Researcher: A histidine on an exposed strand marks this site, beside a hydrophobic patch with acidic residues around it. The target is an AdoMet_MTases domain-containing protein from an uncultured Caudovirales phage.

Target sequence: MKATKKAWKSATDNLRARQVQRQHTDDNRTAPNVLRDYKLHLQKCGFGESILDVGCGGQFLKTQIPSDVHYIGIDAFPIDGIDTLKLAIEDDESLVLSVDTVCCMAVLDNCRNFDKAIENIKQIAKKNIIILTGIDIEVDQYHTFKLQLEDFSERFKDWNQTHYEELTPKVWLLCYSR

Starting 68-residue minibinder: MAEYLQELVKLAKKLKEENTPEALEELVEFAVKHASKFSYLEINEEENKIKVRFPDGSPKAAIYIDLR

Predicted complex (target, then binder):
């Protein structure tokens, strides 16, 4: 499952513009959003002592982890001023990394090559893989793939599914361990 | 910080692909030159790993870069 570079770049640019707009309008929100409670998601799944944050963006996940956990954020399109490795998860350079846990928070339905992304995630993660993803969402200006739960179950047959939860309509938390 | 880790990743990938003394020497030279940018940096040739800690991370934990 693979997107063109143009389609991928376009979807990424659109998603970033939406995220900036949301941060501007949501900065004063007081109620927790269940999708943004990454601390709870990490607790449900287990995360070890080191985390790779795939498609990290502004690195919100970093703010949700204990200070004694080592963090690397990777993104194909780093945000200026944020200490991010410029890597796509599909890149062969990413394969030299080894961490306890790989986190993909709202990123896999907006990647360039889903099969390569999953293959690389499974090689990099020593213990846990934590995925927050849209399921059955139409391809549009923000999404490169319409992902189904079967797309994950088929590719994670060799891992133990430790968590499986629809947090809100069409948004799932999936956790695997080995 | 990411700029130095970015170069370590690039050099590690080169060593993994080429597996030459020249690629290893380049990696070691970079690591020695920039060792002060990390709170801990160890190149373990026997295990084929680089162990890295950042100043803002726990001294008990590390990230590994595989050389194999």
């Amino acid at each position: 499952m693979k997107a063109t570079k143009k389609a991928w770049k376009s979807a990424t640019d659109n998603l970033r513009a939406r995220q900036v707009q949301r941060q501007h309008t949501d900065d004063n929100r007081t109620a927790p959003n269940v999708l943004r409670d990454y601390k709870l998601h990490l607790q449900k799944c287990g995360f070890g002592e080191s985390i790779l944050d795939v498609g990290c963006g502004g690195q919100f996940l970093k703010t949700q982890i204990p200070s004694d956990v080592h963090y690397i954020g990777i993104d194909a399109f780093p945000i200026d001023g944020i200490d991010t490795l410029k890597l796509a998860i599909e890149d062969d350079e990413s394969l030299v990394l080894s961490v306890d846990t790989v986190c993909c928070m709202a990123v896999l339905d907006n990647c360039r090559n889903f099969d390569k992304a999953i293959e690389n995630i499974k090689q990099i993660a020593k213990k846990n893989i934590i995925i927050l993803t849209g399921i059955d969402i139409e391809v549009d200006q923000y999404h490169t793939f319409k992902l189904q739960l079967e797309d994950f179950s088929e590719r994670f047959k060799d891992w133990n599914q430790t968590h499986y939860e629809e947090l809100t309509p069409k948004v799932w938390l999936l956790c695997y361990s080995r | 910080m990411a700029e130095y880790l970015q170069e370590l990743v690039k050099l590690a990938k080169k060593l993994k692909e080429e597996n030459t003394p020249e690629a290893l020497e380049e990696l070691v030279e970079f690591a020695v030159k920039h060792a002060s940018k990390f709170s801990y940096l160890e190149i373990n040739e026997e295990e084929n790993k680089i162990k890295v800690r950042f100043p803002d991370g726990s001294p008990k934990a590390a990230i590994y870069i595989d050389l194999r």

Modeller: That histidine is the target's H70. The binder lays its first helix across target L85 and V96, a loop beside H70, and its third strand along V96 and S98. All structures and binding effects here are computed, and would need experiments to confirm them. Each design is compared with the template, the best binder so far.

Researcher: How does binding shift, if at all, with L5->F/D66->A?

Modeller: It is predicted to shift sharply downward. In the template, helix residue L5 rests on target I72 and L85, and strand residue D66 pairs its backbone with V96. The variant has no reliable pose. Phenylalanine may crowd the patch, but either substitution could be responsible.

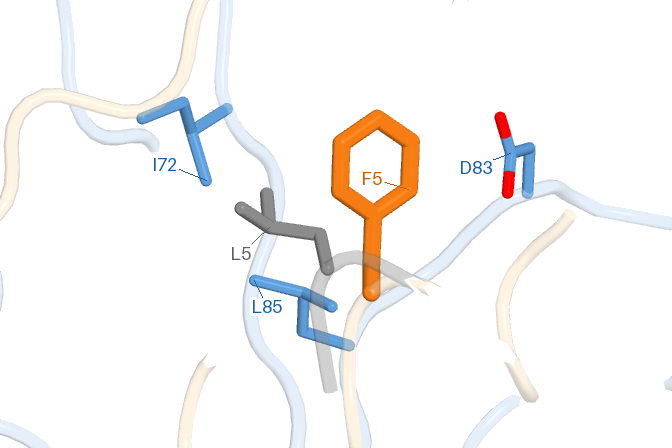
L5->F beside target I72, D83 and L85, with the old side chain gray, the new one orange and target residues blue. These views use one predicted model apiece and draw its polar contacts as dashes; some don't hold up in repeat predictions, and the text doesn't count them.

Researcher: Does binding rise after L5->Y/I63->E?

Modeller: No, it falls steeply in the prediction, and the placement becomes uncertain. The binder's strand residue I63 normally sits against target H70, I72 and V99. Burying a charge there is probably costly, and position 5 again carries a bulky ring.

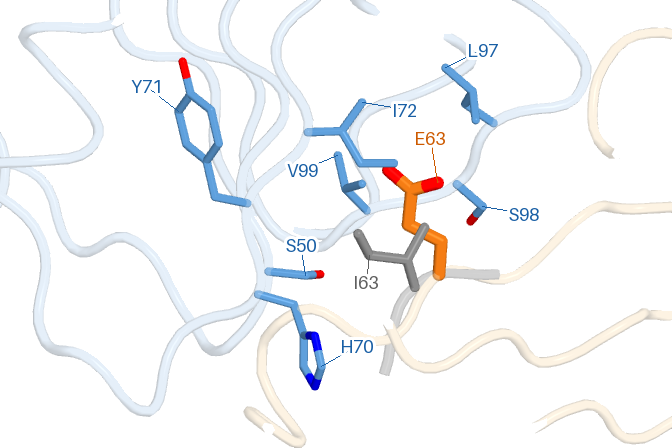
I63->E laid onto the template's pose, near target H70, I72 and V99.

Researcher: Which direction does binding move with G57->F/I65->L?

Modeller: Downward, by prediction, with no dependable pose. Binder G57 only grazes target S67 and H70, while I65 lies on V96. The loop may need glycine's flexibility, or the strand may prefer a beta-branched residue.

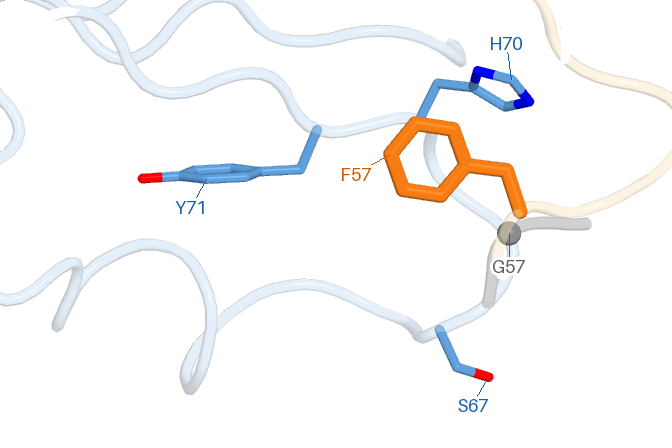
G57->F near target S67, H70 and Y71.

Researcher: How does V9->W rank against the template?

Modeller: Far below it in predicted binding. The binder's V9 fits against target E93 and V96, and with tryptophan no convincing complex emerges. The space under the helix is probably too shallow for that ring.

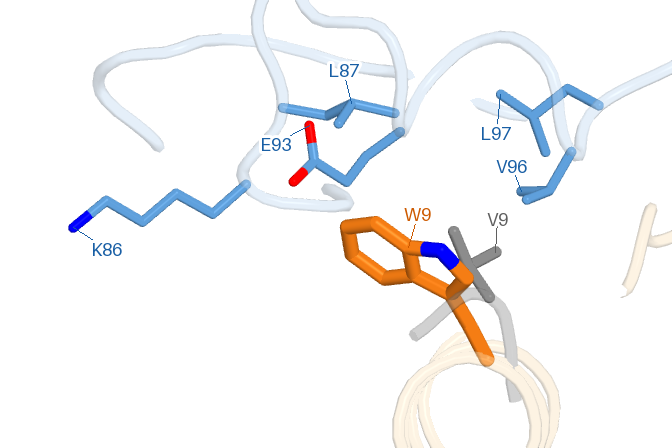
V9->W among target L87, E93, V96 and L97.

Researcher: Is M1->A/A2->K/A62->G likely to hurt the interaction?

Modeller: Yes, it likely does, and the pose is unresolved. The backbones of binder M1 and A2 hydrogen-bond to target D83, with A2 nestled against D83 and T84. Loop residue A62 just brushes S50 and H70. Lysine might crowd the helix tip, though no substitution is isolated.

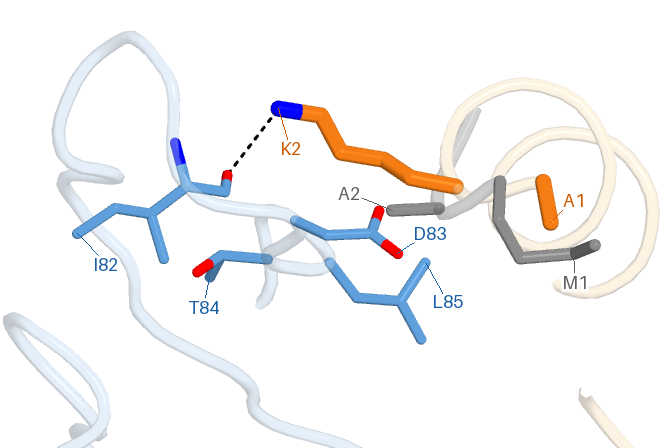
M1->A/A2->K beside target D83, T84 and L85.

Researcher: What's D66->L likely to do to binding?

Modeller: Likely enhance it. Leucine keeps the backbone bond to target V96 and adds packing against V96 and S98, although binder A61 stops packing against H70. Replacing a charge with a nonpolar side chain plausibly covers V96 better. This becomes the template.

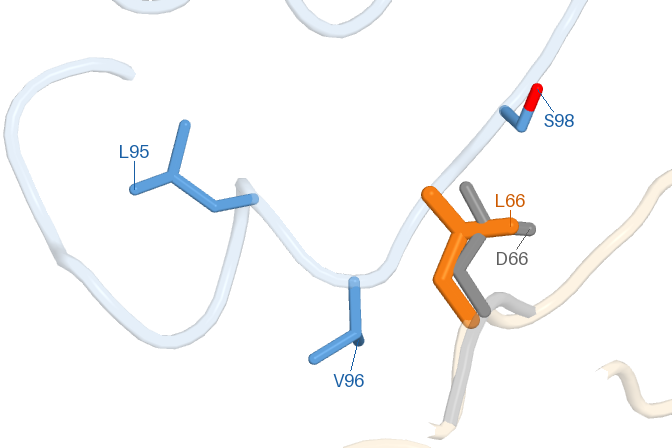
D66->L beside target L95, V96 and S98.

Researcher: How does binding shift with A61->L?

Modeller: Strongly downward, in the prediction. The binder's A61 touches target E49 and bonds to H70 through its backbone. Leucine leaves no trustworthy pose, which suggests that this loop has little spare room.

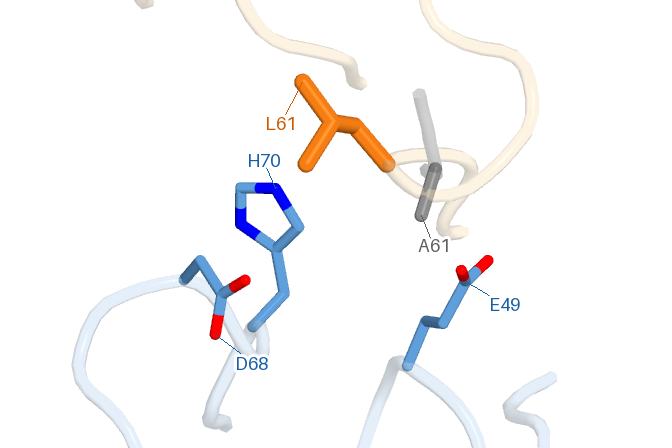
A61->L near target E49, D68 and H70.

Researcher: Does binding rise after Y64->W?

Modeller: No, it is expected to fall. The strand keeps its backbone bond to target S98. Elsewhere, binder A12 gains contact with V96 and M1 loses its bond to D83. These small changes don't clearly explain the decline.

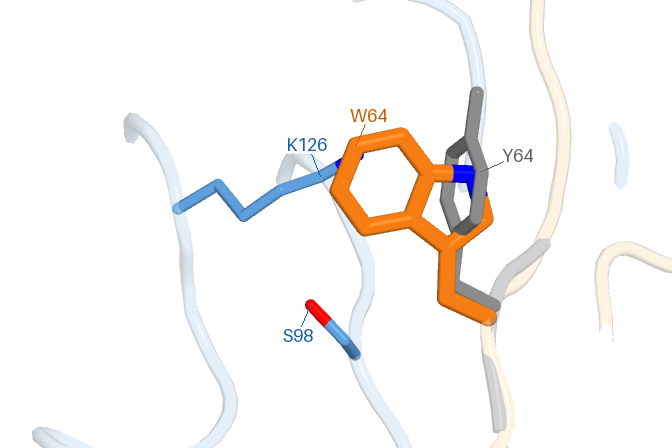
Y64->W beside target S98 and K126.

Researcher: Which way does binding move with I63->M/I65->Y?

Modeller: Far downward, as modelled, with no settled pose. These isoleucines face the target's hydrophobic patch, I63 at I72 and V99, and I65 at V96. Both replacements are longer and lack beta branching, so either may spoil the strand's fit.

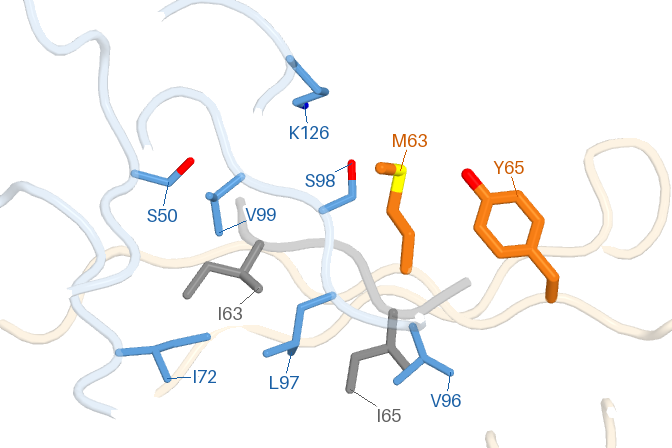
I63->M/I65->Y laid onto the template's pose, near target I72, V96 and V99.

Researcher: Where does A12->V/F54->E rank?

Modeller: Far below the template in predicted binding, and its position is unclear. Binder A12 lightly touches target V96, and loop residue F54 leans on I72. Glutamate would put a charge against that nonpolar surface, though valine might also push the helix away.

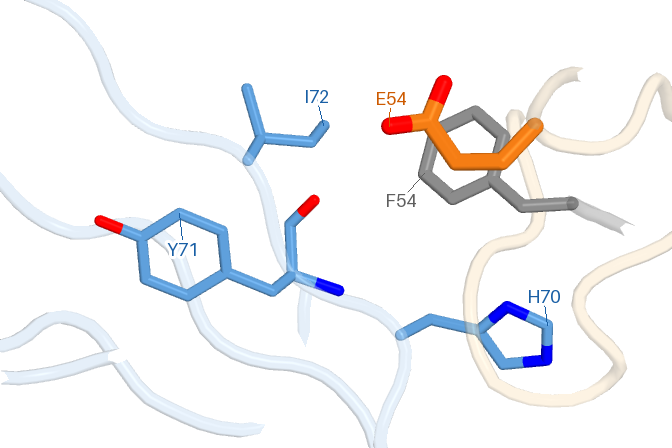
F54->E laid onto the template's pose, near target H70, Y71 and I72.

Researcher: Is K16->R/A61->G likely to hurt?

Modeller: No, it is predicted to help greatly. On the helix, R16 rests against target V96, which lysine hardly reached. G61 gives up the E49 contact but keeps its bond to H70, and the backbones of binder F54 and A62 gain hydrogen bonds to H70 and S50. Glycine may let the loop settle closer, though arginine could contribute. Both carry forward.

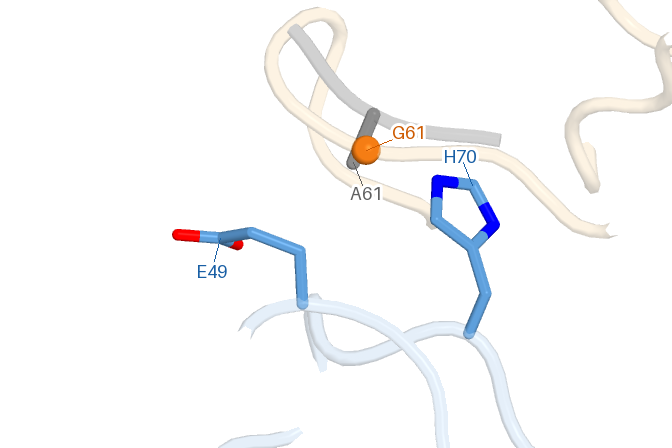
A61->G beside target E49 and H70.

Researcher: What's G61->V likely to do?

Modeller: Likely diminish binding considerably. Valine restores contact with target E49 and keeps the H70 bond, but the new backbone bonds from binder F54 and A62 disappear. Together with the leucine result, this suggests that a side chain here holds the loop off the target.

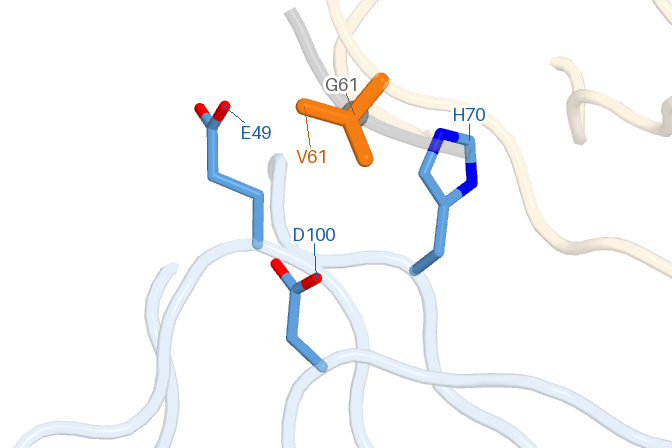
G61->V near target E49, H70 and D100.

Researcher: How does binding shift with A2->V/Q6->E/K13->R?

Modeller: The prediction shifts it a long way down. On the binder's helix, positions 1 and 2 lose their bonds to target D83. E6 still touches L85 but loses glutamine's packing and backbone hydrogen bond at K86, and V9 leaves E93. R13 gains a salt bridge with E93, apparently too little to offset the loosened helix.

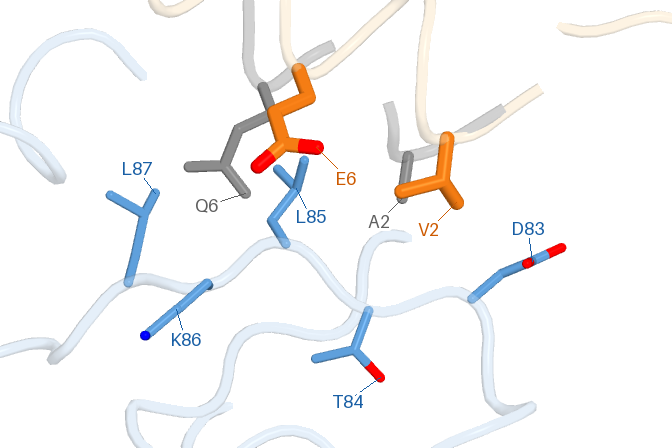
A2->V/Q6->E along target D83, T84, L85 and K86.

Researcher: Does binding rise after R53->E?

Modeller: No, the computed binding falls. Either side chain lies against target H70 from the binder's second strand, so the contacts don't explain it. Negative charge may be unwelcome near the target's acidic E49 and D68.

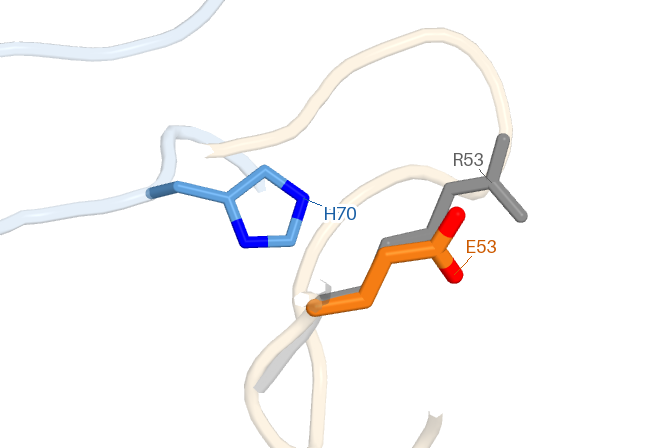
R53->E beside target H70.

Researcher: Which direction does binding move with K13->A/F30->Y/F54->L?

Modeller: Upward, by prediction. Binder A13 still touches target E93, and position 30, on the second helix, stays clear of the interface. L54 keeps its packing and backbone bond at H70 but leaves I72. Binder L5 also leaves I72, and R16 leaves V96. The contacts offer no clear reason for the gain, and all three substitutions enter the template together.

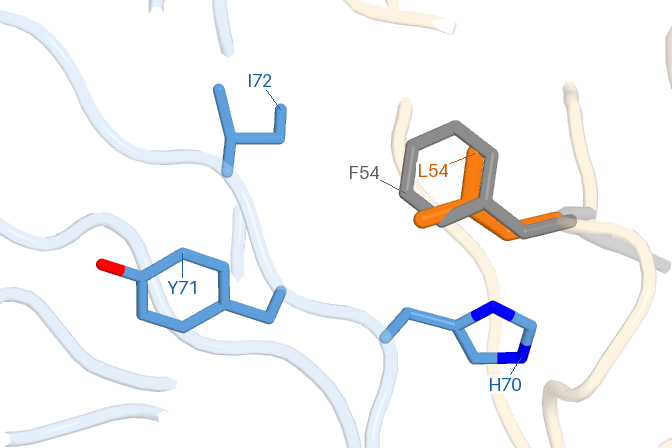
F54->L near target H70, Y71 and I72.

Researcher: How does L54->S/L66->Y rank?

Modeller: Its predicted binding is far below the template's. Serine trades packing on target H70 for a side-chain hydrogen bond. Tyrosine keeps the strand pairing and the S98 contact but no longer covers V96. Although binder L5 regains I72, the lost nonpolar packing probably matters more.

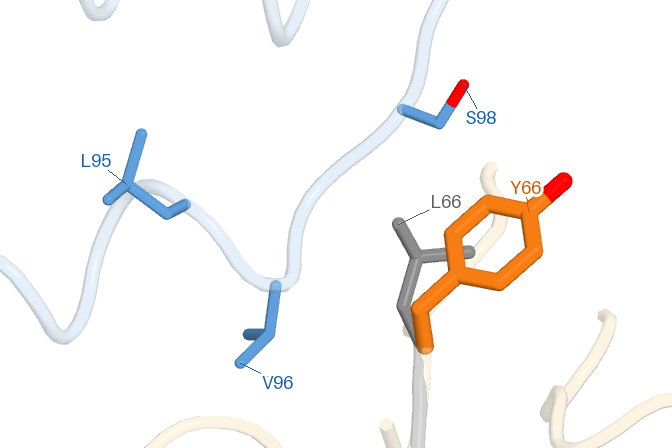
L66->Y beside target L95, V96 and S98.

Researcher: Is R53->L likely to hurt the interaction?

Modeller: No, it probably stays about the same, so the template is unchanged. Leucine also rests on target H70, while binder A2 gains L85 and Y64 loses its contact with K126. Positive charge seems dispensable here, which points to glutamate's negative charge as the earlier problem.

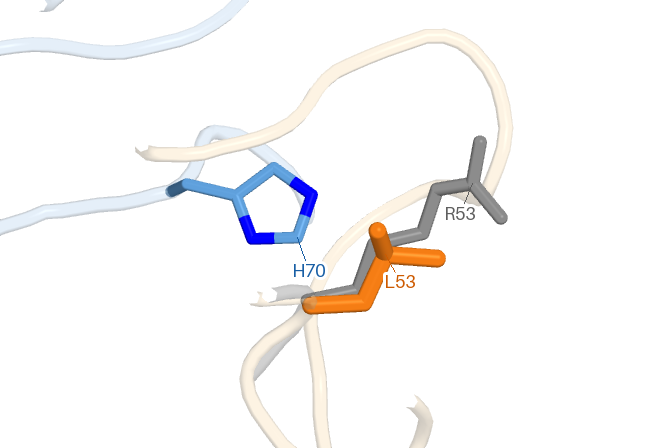
R53->L beside target H70.

Researcher: Which design comes out best overall?

Modeller: The one carrying K13->A/K16->R/F30->Y/F54->L/A61->G/D66->L. It has a confidently modelled interface and is predicted to bind far better than the start.

Its sequence: MAEYLQELVKLAAKLREENTPEALEELVEYAVKHASKFSYLEINEEENKIKVRLPDGSPKGAIYILLR

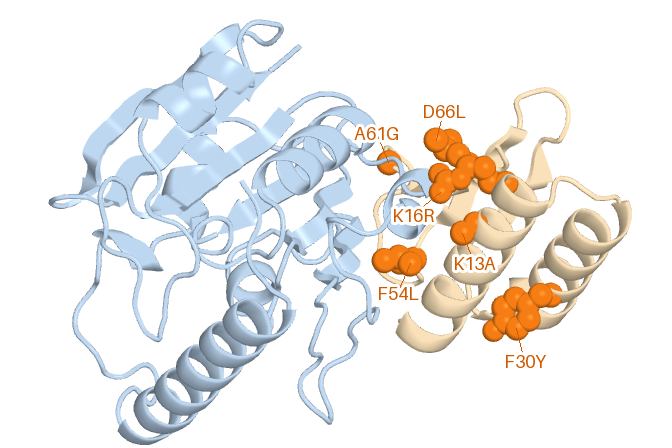
The final complex, with the target pale blue, the binder pale orange and side chains that differ from the start as orange spheres.

Researcher: What does this target want from a binder?

Modeller: The predictions favor a close backbone fit with modestly sized nonpolar side chains. Around target H70 and S50, they favor a loop that hydrogen-bonds through its backbone, with glycine at binder position 61, leucine at 54, and arginine or leucine rather than glutamate at 53.

Along target V96 and S98, they favor a paired strand with leucine at 66, tyrosine over tryptophan at 64, and isoleucines at 63 and 65 facing the hydrophobic patch. On the helix, the best design keeps A2 at target D83, L5 on L85, Q6 bonded to K86 and V9 on V96.

The predictions most clearly disfavor bulk at binder positions 9 and 61. Rings at 5, 65 or 66, acidic residues at 6 or 63, and polar ones at 54 also look unfavorable, though those appear only alongside other substitutions.